# Tuning a minibinder against a Labilibaculum DUF1573 protein

The target was a DUF1573 domain-containing protein from Labilibaculum.

Target sequence: MFCVWFFAEDYSVCPISTQVTQIKFDIMEIDMGQLEQGKPKTVSFQYKNIGEHPLLIQHVETSCGCTQPEWTKQPIKPGDSAEIKVSYDAKYSGRFFKTITVFCNTLNGMNELKIKGEVKLSVNNK

Starting minibinder sequence: GPSSPYEYENYLVNFKGKKYYVLVAIERDEDDPDIYKLTAYLYLNGKLYSKEKKVKYYNLYIIAKLILAFLKKIN

Here is the predicted structure of the unmutated complex.
Amino acid sequence: MFCVWFFAEDYSVCPISTQVTQIKFDIMEIDMGQLEQGKPKTVSFQYKNIGEHPLLIQHVETSCGCTQPEWTKQPIKPGDSAEIKVSYDAKYSGRFFKTITVFCNTLNGMNELKIKGEVKLSVNNK
Amino acid sequence: GPSSPYEYENYLVNFKGKKYYVLVAIERDEDDPDIYKLTAYLYLNGKLYSKEKKVKYYNLYIIAKLILAFLKKIN
């Protein structure tokens, strides 16, 4: 027996397996283009819950501290959309390619997003 | 940096003859590592409801009490 019963309340709670759904990103790689050194840039990765259960972003990992993600911690109902915002700090000049790893309640459990671009040297600070 | 992982527990709940699917997120409190933050989520009629509670420990009975209090407020 793995349920709790409150008979006077006509109430019971039974643990069930974590339900798996399906996530779809519109685009999994964004070219941020040219950035100015020292001027951060933010892009958004849109996603949709295309499965039959609530979708939850469990956490998001980045390949370096130069990349800052932001996402909703609430579940997304079937058919709903949301976004993961990714900011790049642009501290170092040159070309960059960074990976963002999204963990969620889907069969694969892990989705890789990518940002790339080029930071222009701050020759004149203006 | 990245946020800490959430643990998620799913529950089938019967309350006064109706069935509810409740998701409970479980995480340690950011300010006090001896505290757990439990957040119950429910979709009902296309609307997301939630309720959080901080506890020093949890088990199925404590979660059941949280969910009952949560459902009483919604209904």

All structures and changes in binding described here were predicted by computer, and none was measured in the lab.

## The strands and their neighbors

The first variant made two mutations in the binder, V13A and Y41W. V13, on the first strand, touched target Y11 and V13, while Y41, on the third, lay against target Q74 and P75. With both applied, predicted binding went up, and this design became the incumbent, the best so far. A13 touched only target V13, and W41 added target K73 to its partners. The larger ring may have covered that loop better, though neither mutation was tested alone.

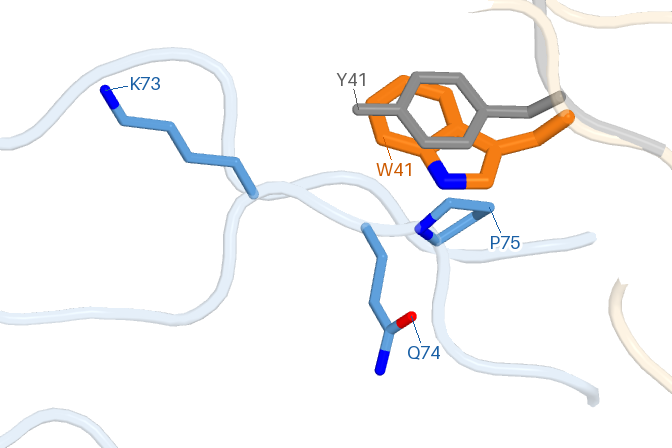
Y41W beside target K73, Q74 and P75, with the old side chain in gray, the new one in orange and target residues in blue. In every panel, a dashed line is a polar contact in that particular model; the text follows the consensus of the predictions, so the two can differ.

Next came S3G and Y43V. Loop residue S3 had a backbone hydrogen bond to target H59. Y43, on the third strand, touched target P54, P75, I76 and K77 and hydrogen-bonded to the backbone of P75 and K77. The modeled effect on binding was essentially nil, so the incumbent stayed. G3 kept its bond, but V43 touched only K77. The contacts did not explain why that loss was tolerated.

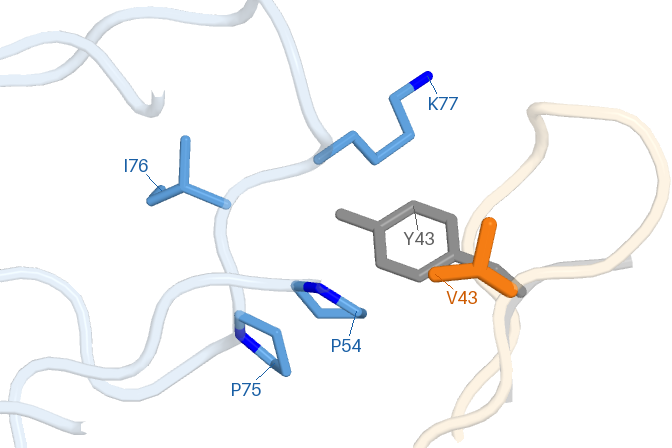
Y43V with target P54, P75, I76 and K77.

N14D changed a first-strand residue whose backbone paired with target S12. When it was modeled, the complex was unaffected, and the mutation was left behind. Aspartate kept the pairing, which probably depended little on the side chain.

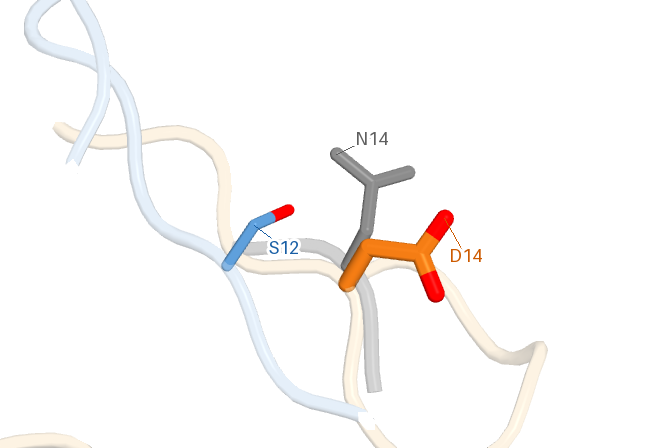
N14D next to target S12.

Y11E and I67Y followed. The binder's Y11, on the first strand, rested against target V13 and P15, and I67, on the helix, met the target's Y11. With these mutations, predicted binding fell sharply, and both were discarded. No reliable arrangement of the complex emerged, so there were no new contacts to read. A charge on a nonpolar patch or crowding by the added ring could have been responsible.

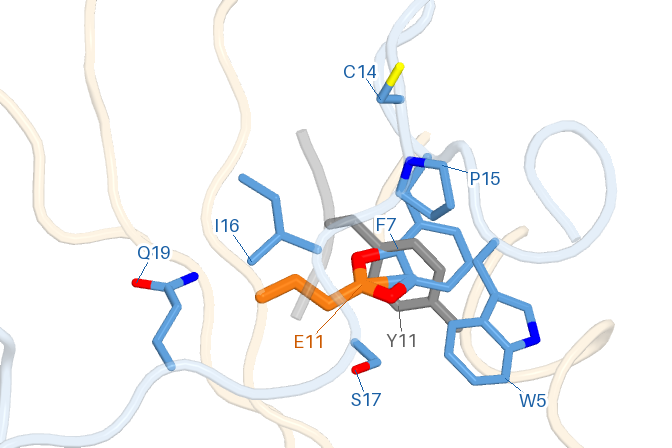
Y11E among target residues including W5, F7, P15 and I16.

Another variant combined L12F with E30P. First-strand L12 paired with the backbone of target C14 and touched target I16, while loop residue E30 had no steady partner. Relative to the incumbent, this did essentially nothing to predicted binding, and neither mutation was kept. F12 made the same contacts as leucine, suggesting that extra bulk had little to offer there.

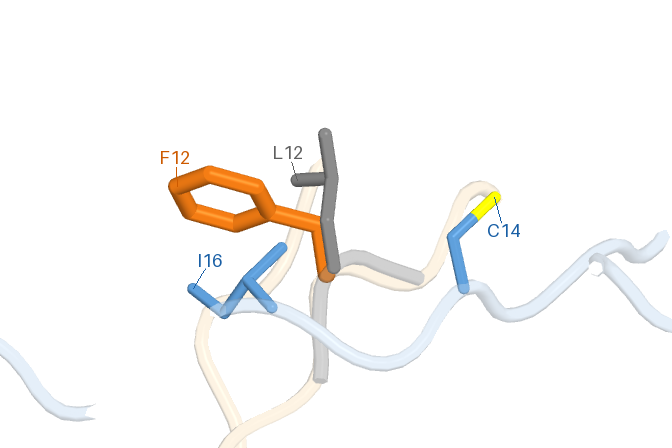
L12F alongside target C14 and I16.

## The sheet and the target's loops

L23I altered a second-strand residue that touched target L56 and P75. When it was modeled, the complex was greatly stabilized, and the variant became the incumbent. I23 kept both partners and also reached target P54. Elsewhere, binder Y21 gained P54 too, binder N10 met target T18, and binder Y8 traded a hydrogen bond to target Q58 for one to the backbone of target K73. Isoleucine is the same size as leucine but branches nearer the backbone, a shape that suits strands and may have fitted this nonpolar patch more snugly.

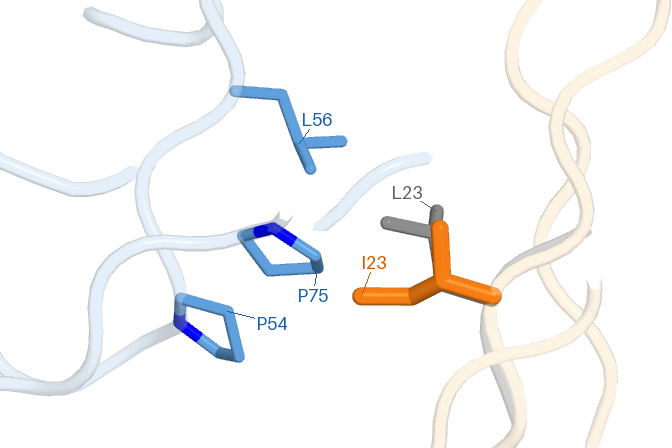
L23I with target P54, L56 and P75.

N10I replaced a first-strand asparagine that paired with the backbone of target I16, touched I16 and T18, and hydrogen-bonded to T18. With isoleucine there, predicted binding went down, and the incumbent stood. The pairing and both contacts survived, but the bond to T18 vanished, and binder Y21 lost target Q19 and P54. The position seemed to need the polar amide, whose hydrogen bonding a hydrocarbon cannot supply.

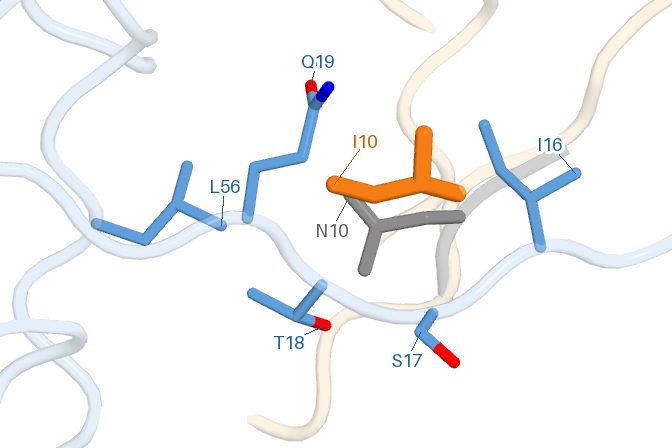
N10I near target I16, S17, T18, Q19 and L56.

Y6R and K72A were tried together. Loop residue Y6 touched target W71 and K73 and hydrogen-bonded to W71, while K72, on the helix, formed a salt bridge with target E9. Their effect was a large reduction in predicted binding, and they were dropped. R6 retained only K73, a like-charged neighbor, and A72 had no steady contact. Losing W71, the salt bridge or both could have explained the decline.

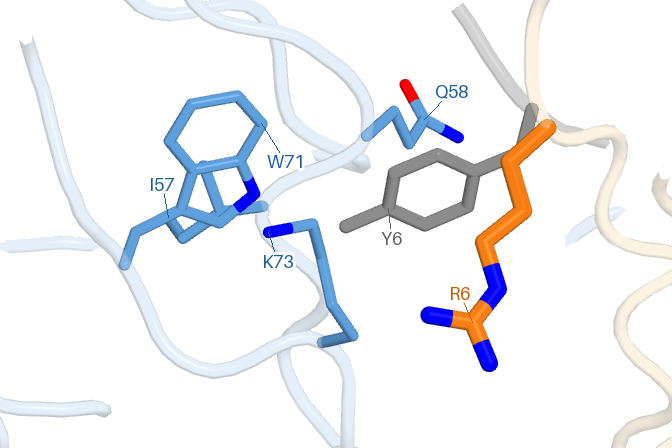
Y6R with target I57, Q58, W71 and K73.

P5L and Y6P changed adjacent loop residues, of which P5 touched target H59 and Y6 held target W71 and K73. When the pair was modeled, the complex was about as stable as before, and the incumbent remained. P6 touched only K73, but L5 reached both H59 and W71. Leucine may have compensated by taking over the contact with the target's tryptophan.

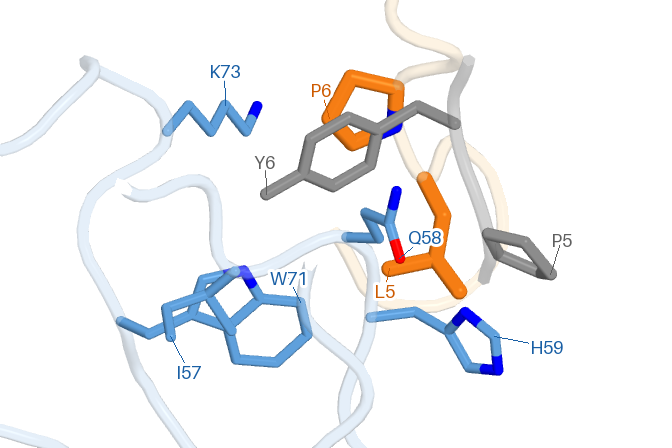
P5L and Y6P near target residues including H59, W71 and K73.

Y6P then appeared with W41Y, a return to the starting residue on the third strand. In the incumbent, Y6 met target W71 and K73, and W41 spanned target K73, Q74 and P75. With both mutations applied, predicted binding declined, so neither was adopted. P6 lost W71 and Y41 lost K73. The smaller ring, or the lack of a leucine at binder position 5 to cover W71, might have accounted for the result.

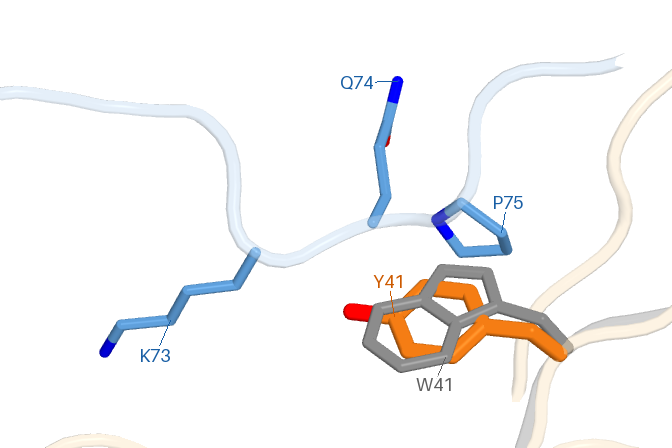
W41Y beside target K73, Q74 and P75.

## The helix and the loop after the first strand

G17Y and L60I came next. Loop residue G17 only grazed target D10, while L60, on the helix, sat against target C3, V4 and P15. The variant greatly reduced predicted binding and was rejected. The binder could not be placed on the target with confidence, leaving the cause open. The turn may have needed glycine's flexibility, or isoleucine's early branch may have sat poorly in the helix.

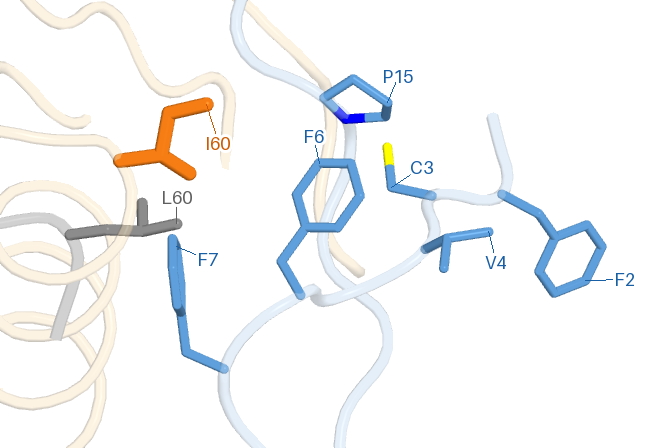
L60I among target residues including C3, V4, F6 and P15.

K16V was paired with E27P. Loop residue K16 made a backbone hydrogen bond with target D10, and E27, on the second strand, formed a salt bridge with target K73. When these were modeled, the complex was strongly destabilized, and the incumbent held. V16 kept its bond, but P27 had no steady partner, and binder Y8, Y21 and I23 each lost an interaction. Proline lacks both the charge and a backbone hydrogen donor, so it may have disturbed the sheet, although a cost from K16V could not be excluded.

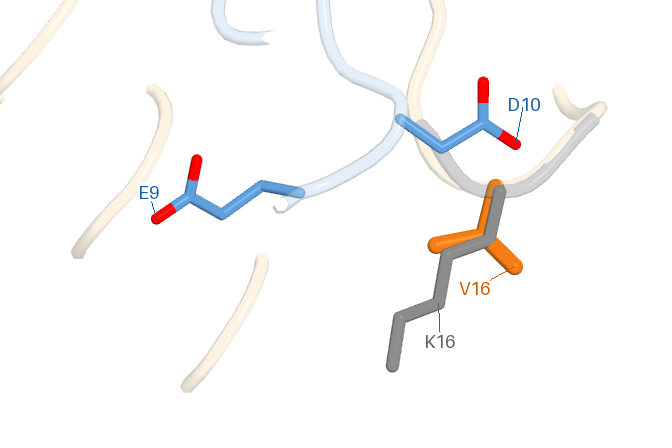
K16V next to target E9 and D10.

L60F revisited the helix leucine that touched target C3, V4 and P15. With phenylalanine in place, predicted binding stayed flat, and leucine was retained. F60 kept those partners and added target V13. The patch apparently had room for a larger nonpolar group without rewarding it.

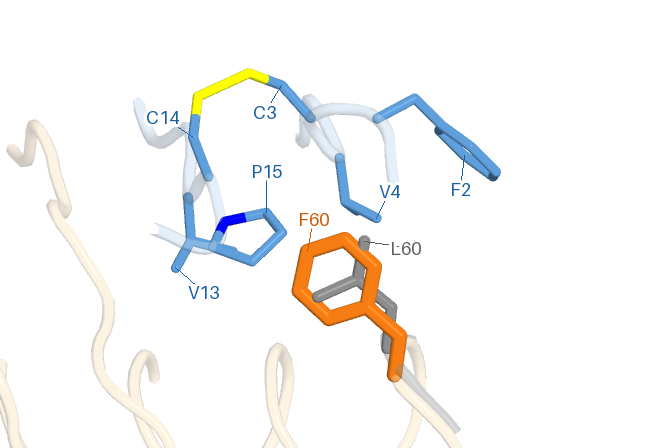
L60F with target residues including C3, V4, V13 and P15.

## The paired strand and the target's charged residues

L12V shortened the first-strand residue that paired with target C14 and touched target I16. It made essentially no difference to predicted binding and was set aside. Valine preserved both interactions, as phenylalanine had, suggesting that size mattered little here.

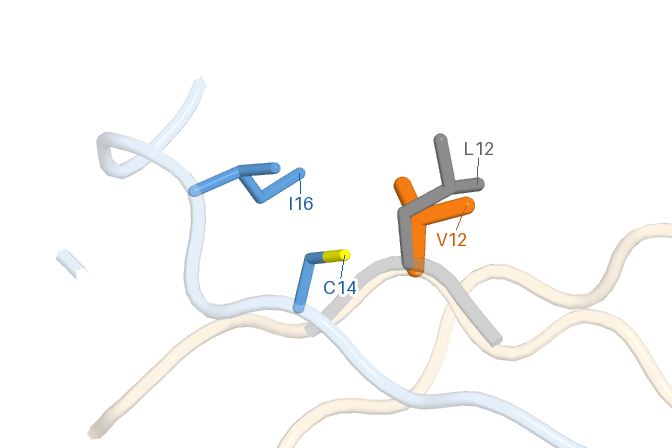
L12V beside target C14 and I16.

P5T and A13G changed the loop proline touching target H59 and the first-strand alanine touching target V13. In the model, the stability of the complex was about the same, so the incumbent stayed. T5 hydrogen-bonded to H59, while G13 merely brushed target S12 and V13. Binder S4 and Y6 gained backbone bonds with target V60 and Q58, respectively. Gains in the loop may have offset thinner packing on the strand, or neither may have mattered much.

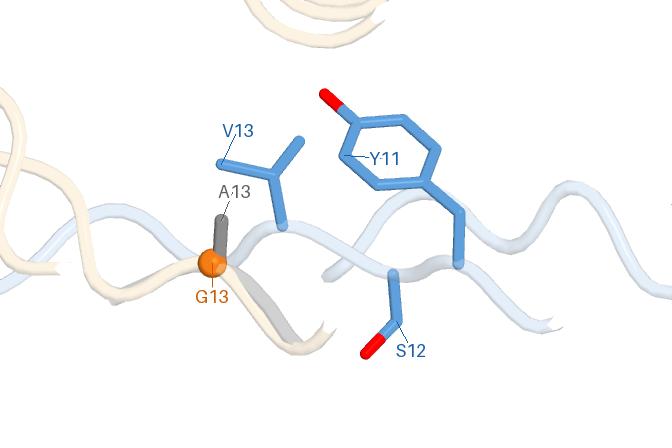
A13G near target Y11, S12 and V13.

L12Q was combined with A25L. L12 paired with target C14 and touched target I16, whereas A25, on the second strand, had no steady contact. With both applied, predicted binding rose, making this the incumbent. Q12 kept the same partners, L25 reached target K73, and binder Y6 gained target Q58. Leucine lying along the lysine's hydrocarbon stem was a plausible explanation, but no variant separated its contribution from glutamine's.

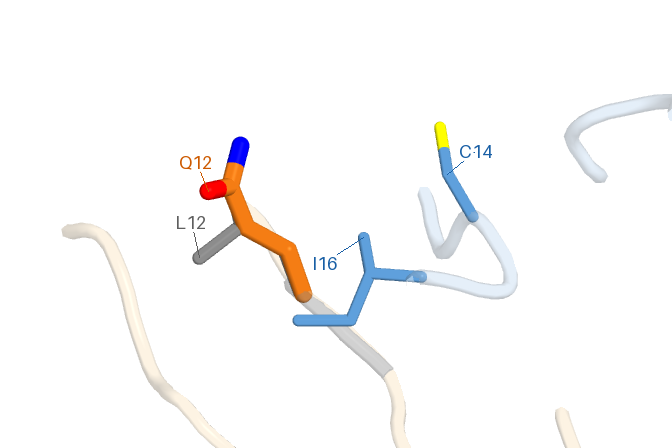
L12Q with target C14 and I16.

K72R exchanged the helix lysine that formed a salt bridge with target E9. Its effect on predicted binding was negligible, and lysine stayed. Arginine made the same bridge, suggesting that either positive side chain could serve.

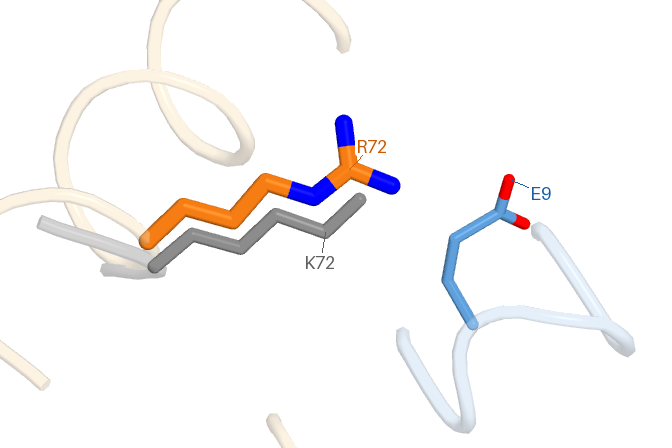
K72R next to target E9.

## The whole interface

The best design carried L12Q, V13A, L23I, A25L and Y41W. It was predicted to bind far better than the starting minibinder, with a confidently modeled interface.

Final sequence: GPSSPYEYENYQANFKGKKYYVIVLIERDEDDPDIYKLTAWLYLNGKLYSKEKKVKYYNLYIIAKLILAFLKKIN

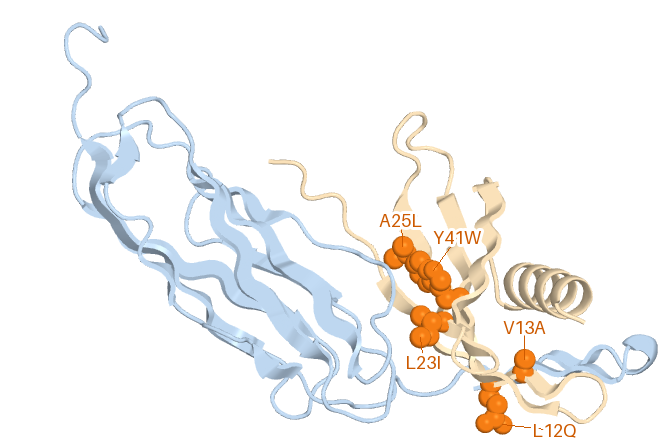
The final complex, with the target in pale blue, the binder in pale orange and side chains that differ from the start as orange spheres.

The predictions favored a binder whose residues 10, 12, 14 and 16 paired with the backbone of target I16, C14, S12 and D10. Positions 12 and 14 tolerated the substitutions tried, while position 10 preferred asparagine, which could hydrogen-bond to target T18. The clearest single gain was isoleucine at 23, against target P54, L56 and P75. Around target W71 and K73, the favored design offered aromatic rings at 6 and 41, leucine at 25 and glutamate at 27, though that evidence came from paired mutations. On the helix, leucine or phenylalanine suited position 60, and lysine or arginine at 72 met target E9.

The predictions disfavored isoleucine at binder position 10, along with combinations that abandoned target W71 or either salt bridge. Glutamate at binder position 11 with tyrosine at 67, tyrosine at 17 with isoleucine at 60, and valine at 16 with proline at 27 were also pairings to avoid, although the blame within each remained unresolved.